Q: What chemical problem does this site pose?

A: The target, a bacterial ribbon-helix-helix protein with a CopG domain, offers a largely helical surface where oily side chains lie among charged ones. A binder has to cover the former while accommodating the latter. All structures and changes in binding discussed here are computed, not measured.

Q: The target sequence is: MSPFDSHHRMVSIKFRADDYLDLKAAAEKVDKPVSNFAREIVLDKIHDRPGTIKNYIKFLDARVASNFKRISEISPVREVEIKVLKGENSIFIGMKKLLKKIL

The starting minibinder is: MSEEIKEAYEEFLERLKENLEEFPELDEIVPEVIELFESLFSGKKPSSEEIKRFREILKKLEAVLKKSGQKYYGISEEELKKEVQ

Folding the sequences together gives this model.
Amino acid sequence: MSPFDSHHRMVSIKFRADDYLDLKAAAEKVDKPVSNFAREIVLDKIHDRPGTIKNYIKFLDARVASNFKRISEISPVREVEIKVLKGENSIFIGMKKLLKKIL
Amino acid sequence: MSEEIKEAYEEFLERLKENLEEFPELDEIVPEVIELFESLFSGKKPSSEEIKRFREILKKLEAVLKKSGQKYYGISEEELKKEVQ
Repeated sequence: MSPFDSHHRMVSIKFRADDYLDLKAAAEKVDKPVSNFAREIVLDKIHDRPGTIKNYIKFLDARVASNFKRISEISPVREVEIKVLKGENSIFIGMKKLLKKIL
Repeated sequence: MSEEIKEAYEEFLERLKENLEEFPELDEIVPEVIELFESLFSGKKPSSEEIKRFREILKKLEAVLKKSGQKYYGISEEELKKEVQ
């Protein structure tokens, strides 16, 4: 085994036949090889990836709400400042939508 | 990558493109934003460093947009003063 191969480790997991078929069907539903699908589930569980992404979404929601509040508070003649805040929110809303799909 | 994720990513990129037309300085942060999301697509491990990096990228994005707006705002103030005089 070369040094490059040594940074990966193998785990063998046995399933009942019907449990394996369920796992395989779930993997096919998302167009992934069964081993890759299983690996992703295990990594998601131990890394709290969903919690991290939810925190990103919460932070973006707060920024979007703050920017809308500021737009409502400033004079409408401040067109450039309003454009900047709307530009921020356009990007933040796009980020949030994408993060929700990745979640 | 699912079709729903691809569609959402394409929508996000379109929002960036539209903002770049109005705020050209945004180009300074675009590679970092794209790199962040491509990392998230890979499913790589989230960490306290990644959370901090996400917040830093948002802070830089806000700074860049304010920098571009301050240039345009300064021009608008100057024009407003001419019109009042």

How are swaps judged?

A: Each step alters the binder and is compared with the reference, the best design so far.

Q: V33, in the binder's second helix, only grazes target M95. Does V33I favour or disfavour binding?

A: It is predicted to favour binding, and becomes the reference. I33 packs against M95, probably because its extra carbon reaches an oily neighbour that valine hardly touches.

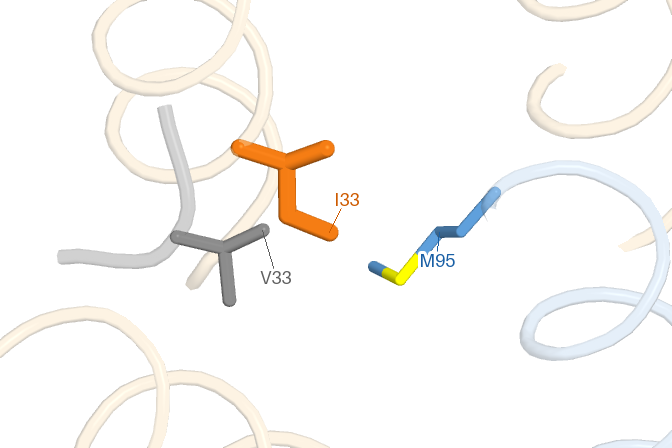
V33I beside target M95, with the old side chain gray, the new one orange and target residues blue. Throughout, dashed lines are the polar contacts of just the one model drawn; only those that persist from model to model count as bonds in the text.

Q: In the first helix, F12 lies against target G94, M95 and L98, while Y72 in the third has no lasting contact. Is the F12L, Y72A variant going to bind worse?

A: No, better by prediction, so both swaps join the reference. L12 keeps G94 and M95, binder A8 settles onto target L98, and binder E11 pairs with target K97. A72 makes no lasting contact. The smaller leucine may let the helix sit more snugly, though neither swap is tested alone.

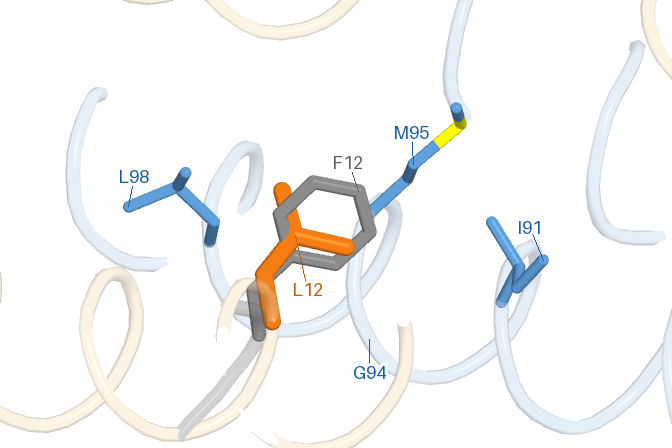
F12L near target G94, M95 and L98, with the old binder overlaid on the new pose.

Q: V30, in the second helix, has no stable target contact; L58, in the third, touches target L60, F92 and M95. How do V30I and L58V affect the thermodynamic favourability of binding?

A: The computed favourability goes up, and both are carried forward. V58 rests on target F59 and F92, I30 still lacks a stable contact, and I33 loses its packing on M95. These contacts do not explain the gain or say which swap supplies it.

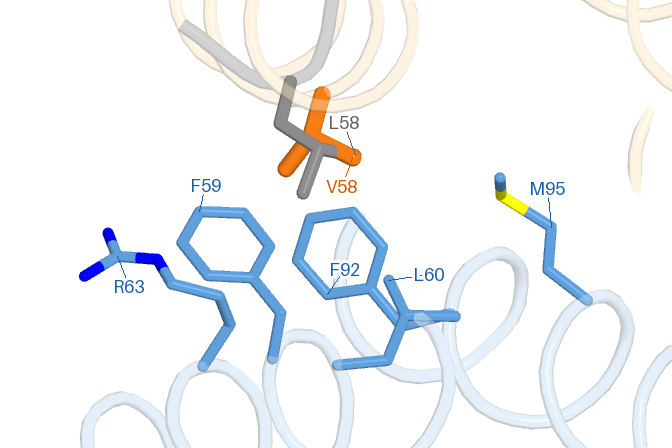
L58V among target F59, L60, F92 and M95.

Q: Along the third helix, I51 touches target H47 and T52, and L65 touches target E88. Do I51S and L65R cost us anything?

A: Yes, predicted binding is lost, and the reference stays. S51 hydrogen-bonds to target Y56, while R65 lies along target V84 and L85 and forms a salt bridge with E88. Those polar bonds may not repay the cost of taking polar groups out of water.

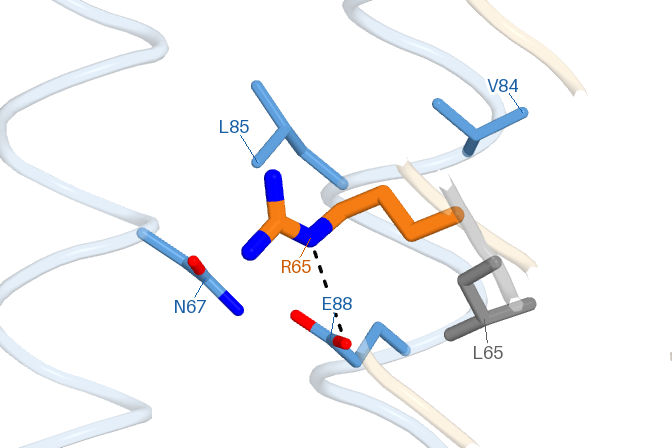
L65R near target V84, L85 and E88, with the old binder overlaid on the new pose.

Q: S68, further along that helix, makes no persistent contact. Would S68I compromise the binder's hold?

A: Unlikely; the modelled hold stays about the same, so the swap is not kept. I68 reaches target V84, but binder Y73 leaves target V80 and K83, and binder L26 leaves target I91. The gains and losses may cancel.

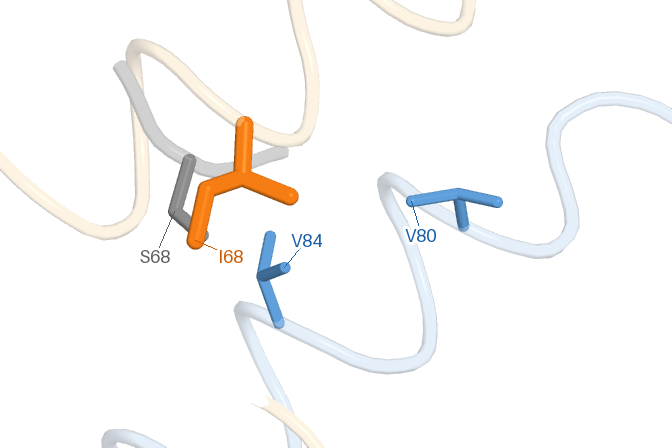
S68I near target V80 and V84, with the old binder overlaid on the new pose.

Q: I51 sits against target H47 and T52, and I75, in the same helix, has no firm contact. Good or bad for binding: I51S with I75L?

A: Neither, in the prediction, and the reference stands. S51 only brushes target T52 and Y56, while L75 meets target V80. Serine seems tolerable at 51, which points to L65R as the earlier liability without proving it.

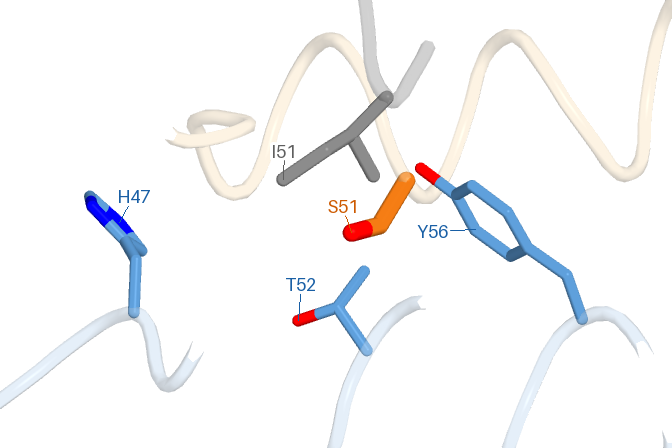
I51S near target H47, T52 and Y56.

Q: In the second helix, L40 touches target Y56 and makes a backbone hydrogen bond to target R49, while F41 covers target L98 and I102. Do L40V and F41M favour or disfavour binding?

A: They are predicted to do neither, and are set aside. V40 loses Y56 but keeps the backbone bond, and M41 covers the same residues as phenylalanine. An oily side chain at 41 apparently need not be aromatic.

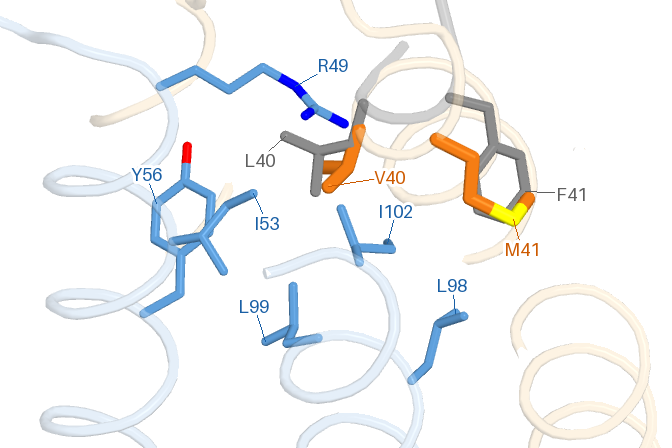
L40V and F41M near target R49, Y56, L98 and I102.

Q: E62, in the third helix, forms a salt bridge with target R63 and touches target F92 and the like-charged E88. Is the E62N variant going to bind worse?

A: No, about equally in the model, so E62 stays. N62 gives up the salt bridge but hydrogen-bonds to E88. Losing an attraction and a repulsion together plausibly leaves the balance unchanged.

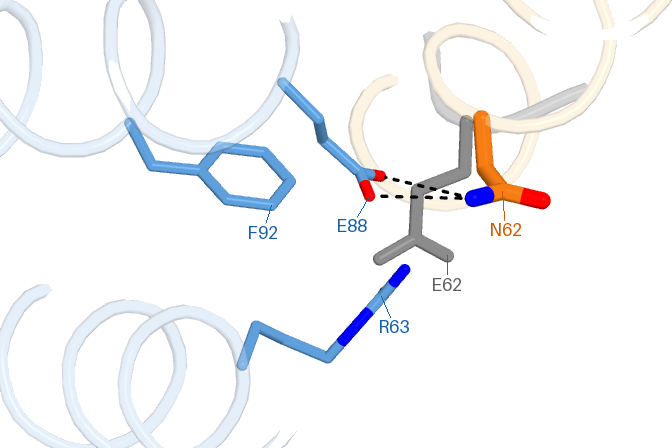
E62N near target R63, E88 and F92.

Q: In the first helix, L12 lies on target G94 and M95, and N19 on target G87 and I91. How is the favourability of binding affected by L12F and N19R?

A: It is predicted to go down, and neither is kept. F12 regains L98, and R19 adds a hydrogen bond to target S90, but the binder's A8 loses L98 and its E11 loses K97. This reverses what accompanied F12L, suggesting that the ring fits less well, although arginine may share the blame.

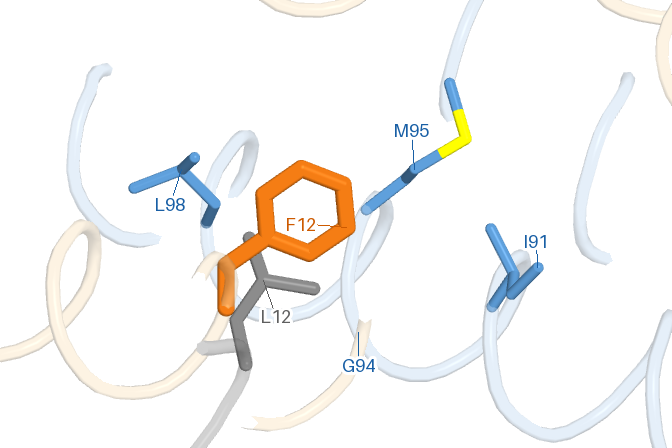
L12F near target G94, M95 and L98.

Q: N19 rests on target G87 and I91, and L65 on target E88. Is there a cost to N19D with L65G?

A: Yes, a large predicted loss, so the reference holds. D19 scarcely reaches I91, G65 scarcely reaches V84 and E88, and binder R15 loses its bond to the backbone of target S90. Aspartate puts charge beside an oily residue, while glycine removes packing and tends to destabilise helices. Either could be responsible.

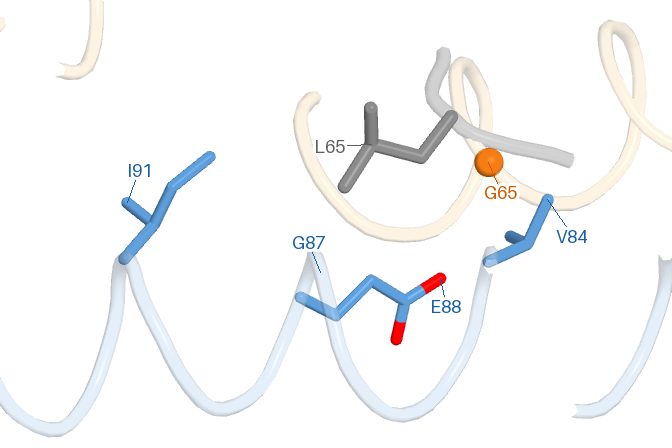
L65G near target V84 and E88.

Q: E4, early in the first helix, just skims target K101, and L12 covers target G94 and M95. Would E4W and L12E compromise the hold?

A: Yes, severely in the prediction, and both are dropped. The binder shifts: E12 moves to target L98 and K101, binder I5 loses target K101 and I102, and W4 finds no lasting partner. A likely cause is the expense of burying a carboxylate against G94 and M95, though the swaps come together.

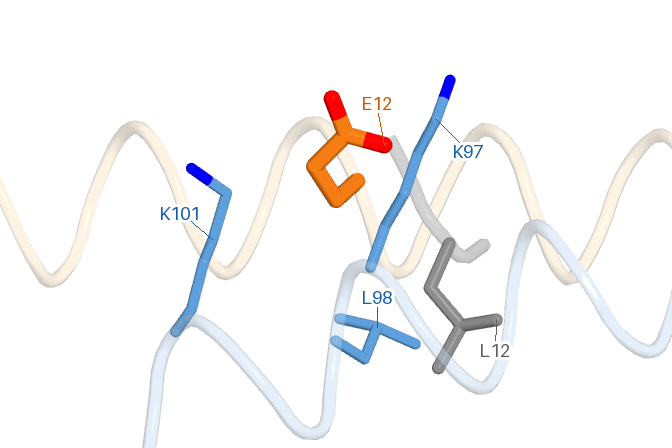
L12E near target L98 and K101, with the old binder overlaid on the new pose.

Q: The binder's K45, in a loop, packs against the target's D44 and K45 and hydrogen-bonds to their backbone. Good or bad for binding: K45S?

A: Neither good nor bad, as computed, so lysine stays. S45 makes only glancing contact with target D44, H47 and R49. The lysine's bonds seem to add little, perhaps because water competes for them.

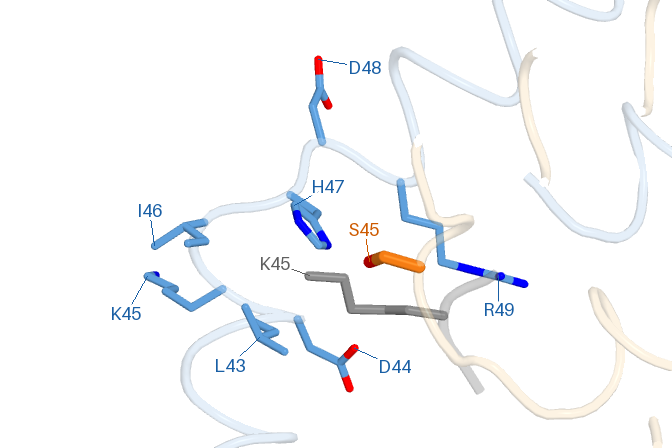
K45S near target D44, K45, H47 and R49.

Q: R15, in the first helix, hydrogen-bonds to target S90 and its backbone, close to the like-charged target K97. F54, in the third, packs against target Y56, F59 and L60. Do R15I and F54K favour or disfavour binding?

A: They strongly disfavour predicted binding and are discarded. I15 touches S90 and I91 but cannot make arginine's hydrogen bonds. K54 keeps Y56, adding a backbone hydrogen bond, but leaves F59 and L60. Both the lost polar bonds and the lost oily cover could matter.

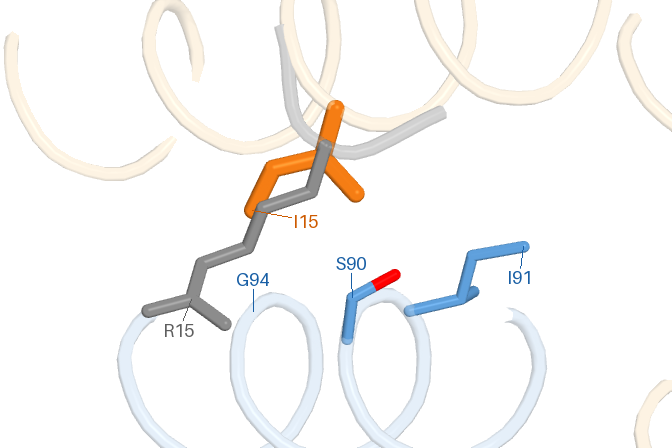
R15I near target S90 and I91, with the old binder overlaid on the new pose.

Q: L40 has its backbone bond to target R49 and its packing on target Y56. Is the L40W variant going to bind worse?

A: Yes, worse by prediction, so leucine remains. W40 packs on target L99 and I102 instead, and binder positions 40 and 44 both lose their backbone bonds to R49. Since valine was tolerated alongside F41M, tryptophan's bulk is the probable trouble.

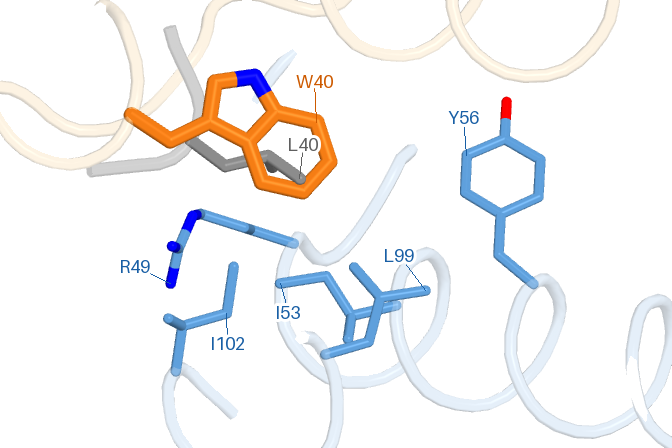
L40W near target R49, Y56, L99 and I102.

Q: Early in the third helix, E50 hardly touches target Y56, and I51 meets target H47 and T52. What do E50D and I51S do to the favourability of binding?

A: The computed favourability is essentially unaffected, and the reference is unchanged. D50 makes a backbone hydrogen bond to Y56, and S51 grazes T52 and Y56. Again, isoleucine's packing here looks dispensable.

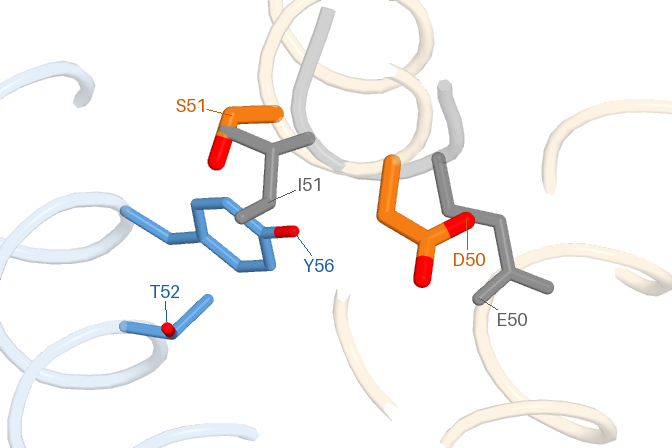
E50D and I51S near target T52 and Y56, with the old binder overlaid on the new pose.

Q: E4 only brushes target K101. Does E4G cost us anything?

A: No cost; predicted binding holds, but without a gain the swap is not adopted. G4 is just as marginal a neighbour of K101. The glutamate evidently contributes little, which fits L12E being the main trouble in the E4W pair.

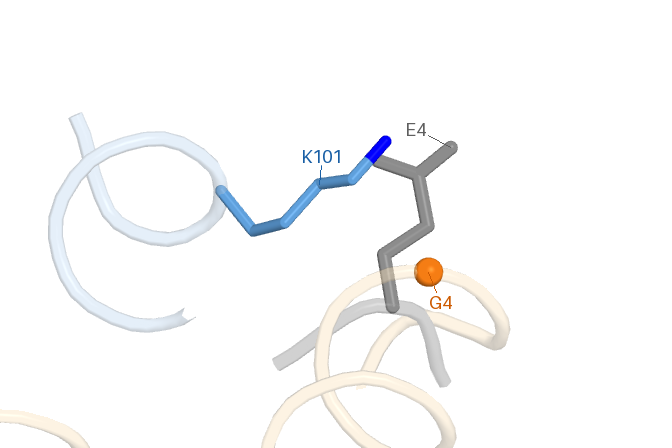
E4G beside target K101.

Q: Y9, in the first helix, touches target L98, and R55, in the third, touches target F59. Would Y9F and R55Y compromise the hold?

A: Unlikely; the expected hold is much the same, and neither is adopted. F9 keeps L98, so the hydroxyl seems unnecessary. Y55 touches target Y56 and F59, but binder F54 loses F59, possibly offsetting that gain.

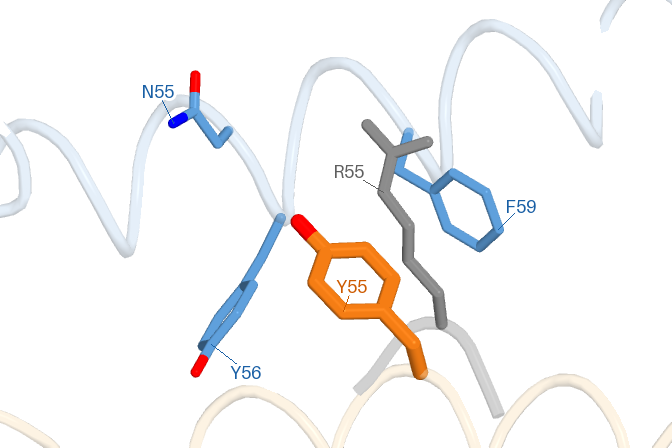
R55Y near target Y56 and F59.

Q: F54 covers target Y56, F59 and L60, while E62 pairs with target R63 and touches target E88 and F92. Good or bad for binding: F54K with E62D?

A: Bad, in the prediction, so both are left out. K54 again holds only Y56, and D62 keeps the salt bridge but loses F92. Because E62N also lost F92 without penalty, and both variants carrying F54K fare worse, lysine is the likelier cause.

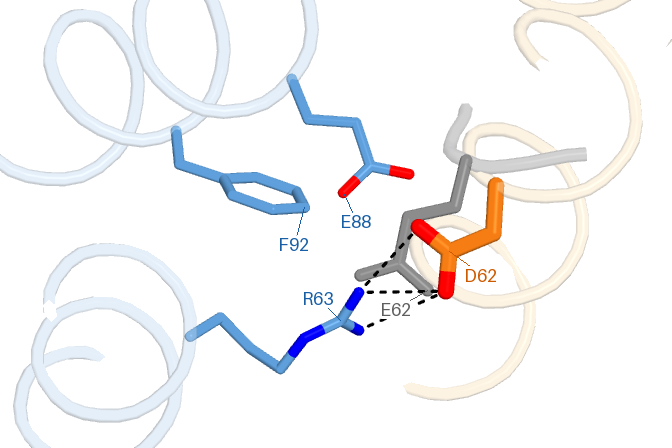
E62D near target R63, E88 and F92.

Q: Which design comes out best?

A: The reference from the third step, carrying F12L, V30I, V33I, L58V and Y72A. It is predicted to bind far better than the start, with a confidently modelled interface.

Its sequence is: MSEEIKEAYEELLERLKENLEEFPELDEIIPEIIELFESLFSGKKPSSEEIKRFREIVKKLEAVLKKSGQKAYGISEEELKKEVQ

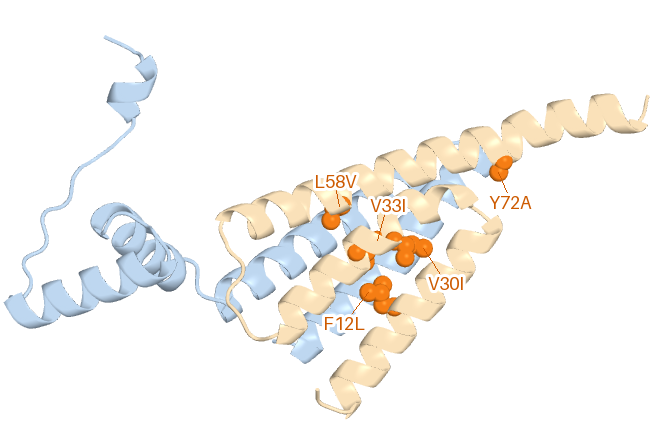
The whole final complex, with the target pale blue, the binder pale orange and side chains that differ from the start as orange spheres.

Q: What does this target want from a binder?

A: The predictions favour oily side chains of fitting size. Binder L12 covers target G94 and M95, F37 and F41 cover target L98 and I102, and F54, V58 and L61 span the target's Y56, F59, L60, I91 and F92. Isoleucine is preferred to valine at binder position 33, the only gain traced to a single swap.

Mostly on the evidence of paired swaps, they also favour keeping binder R15 for its bonds to target S90, a neutral residue at 19, leucine at 65, and a modest side chain at 40 that preserves the backbone bonds to target R49. Binder positions 4, 45, 51 and 62 appear tolerant. They argue against charge at 12, 19 or 54, arginine or glycine at 65, and tryptophan at 40.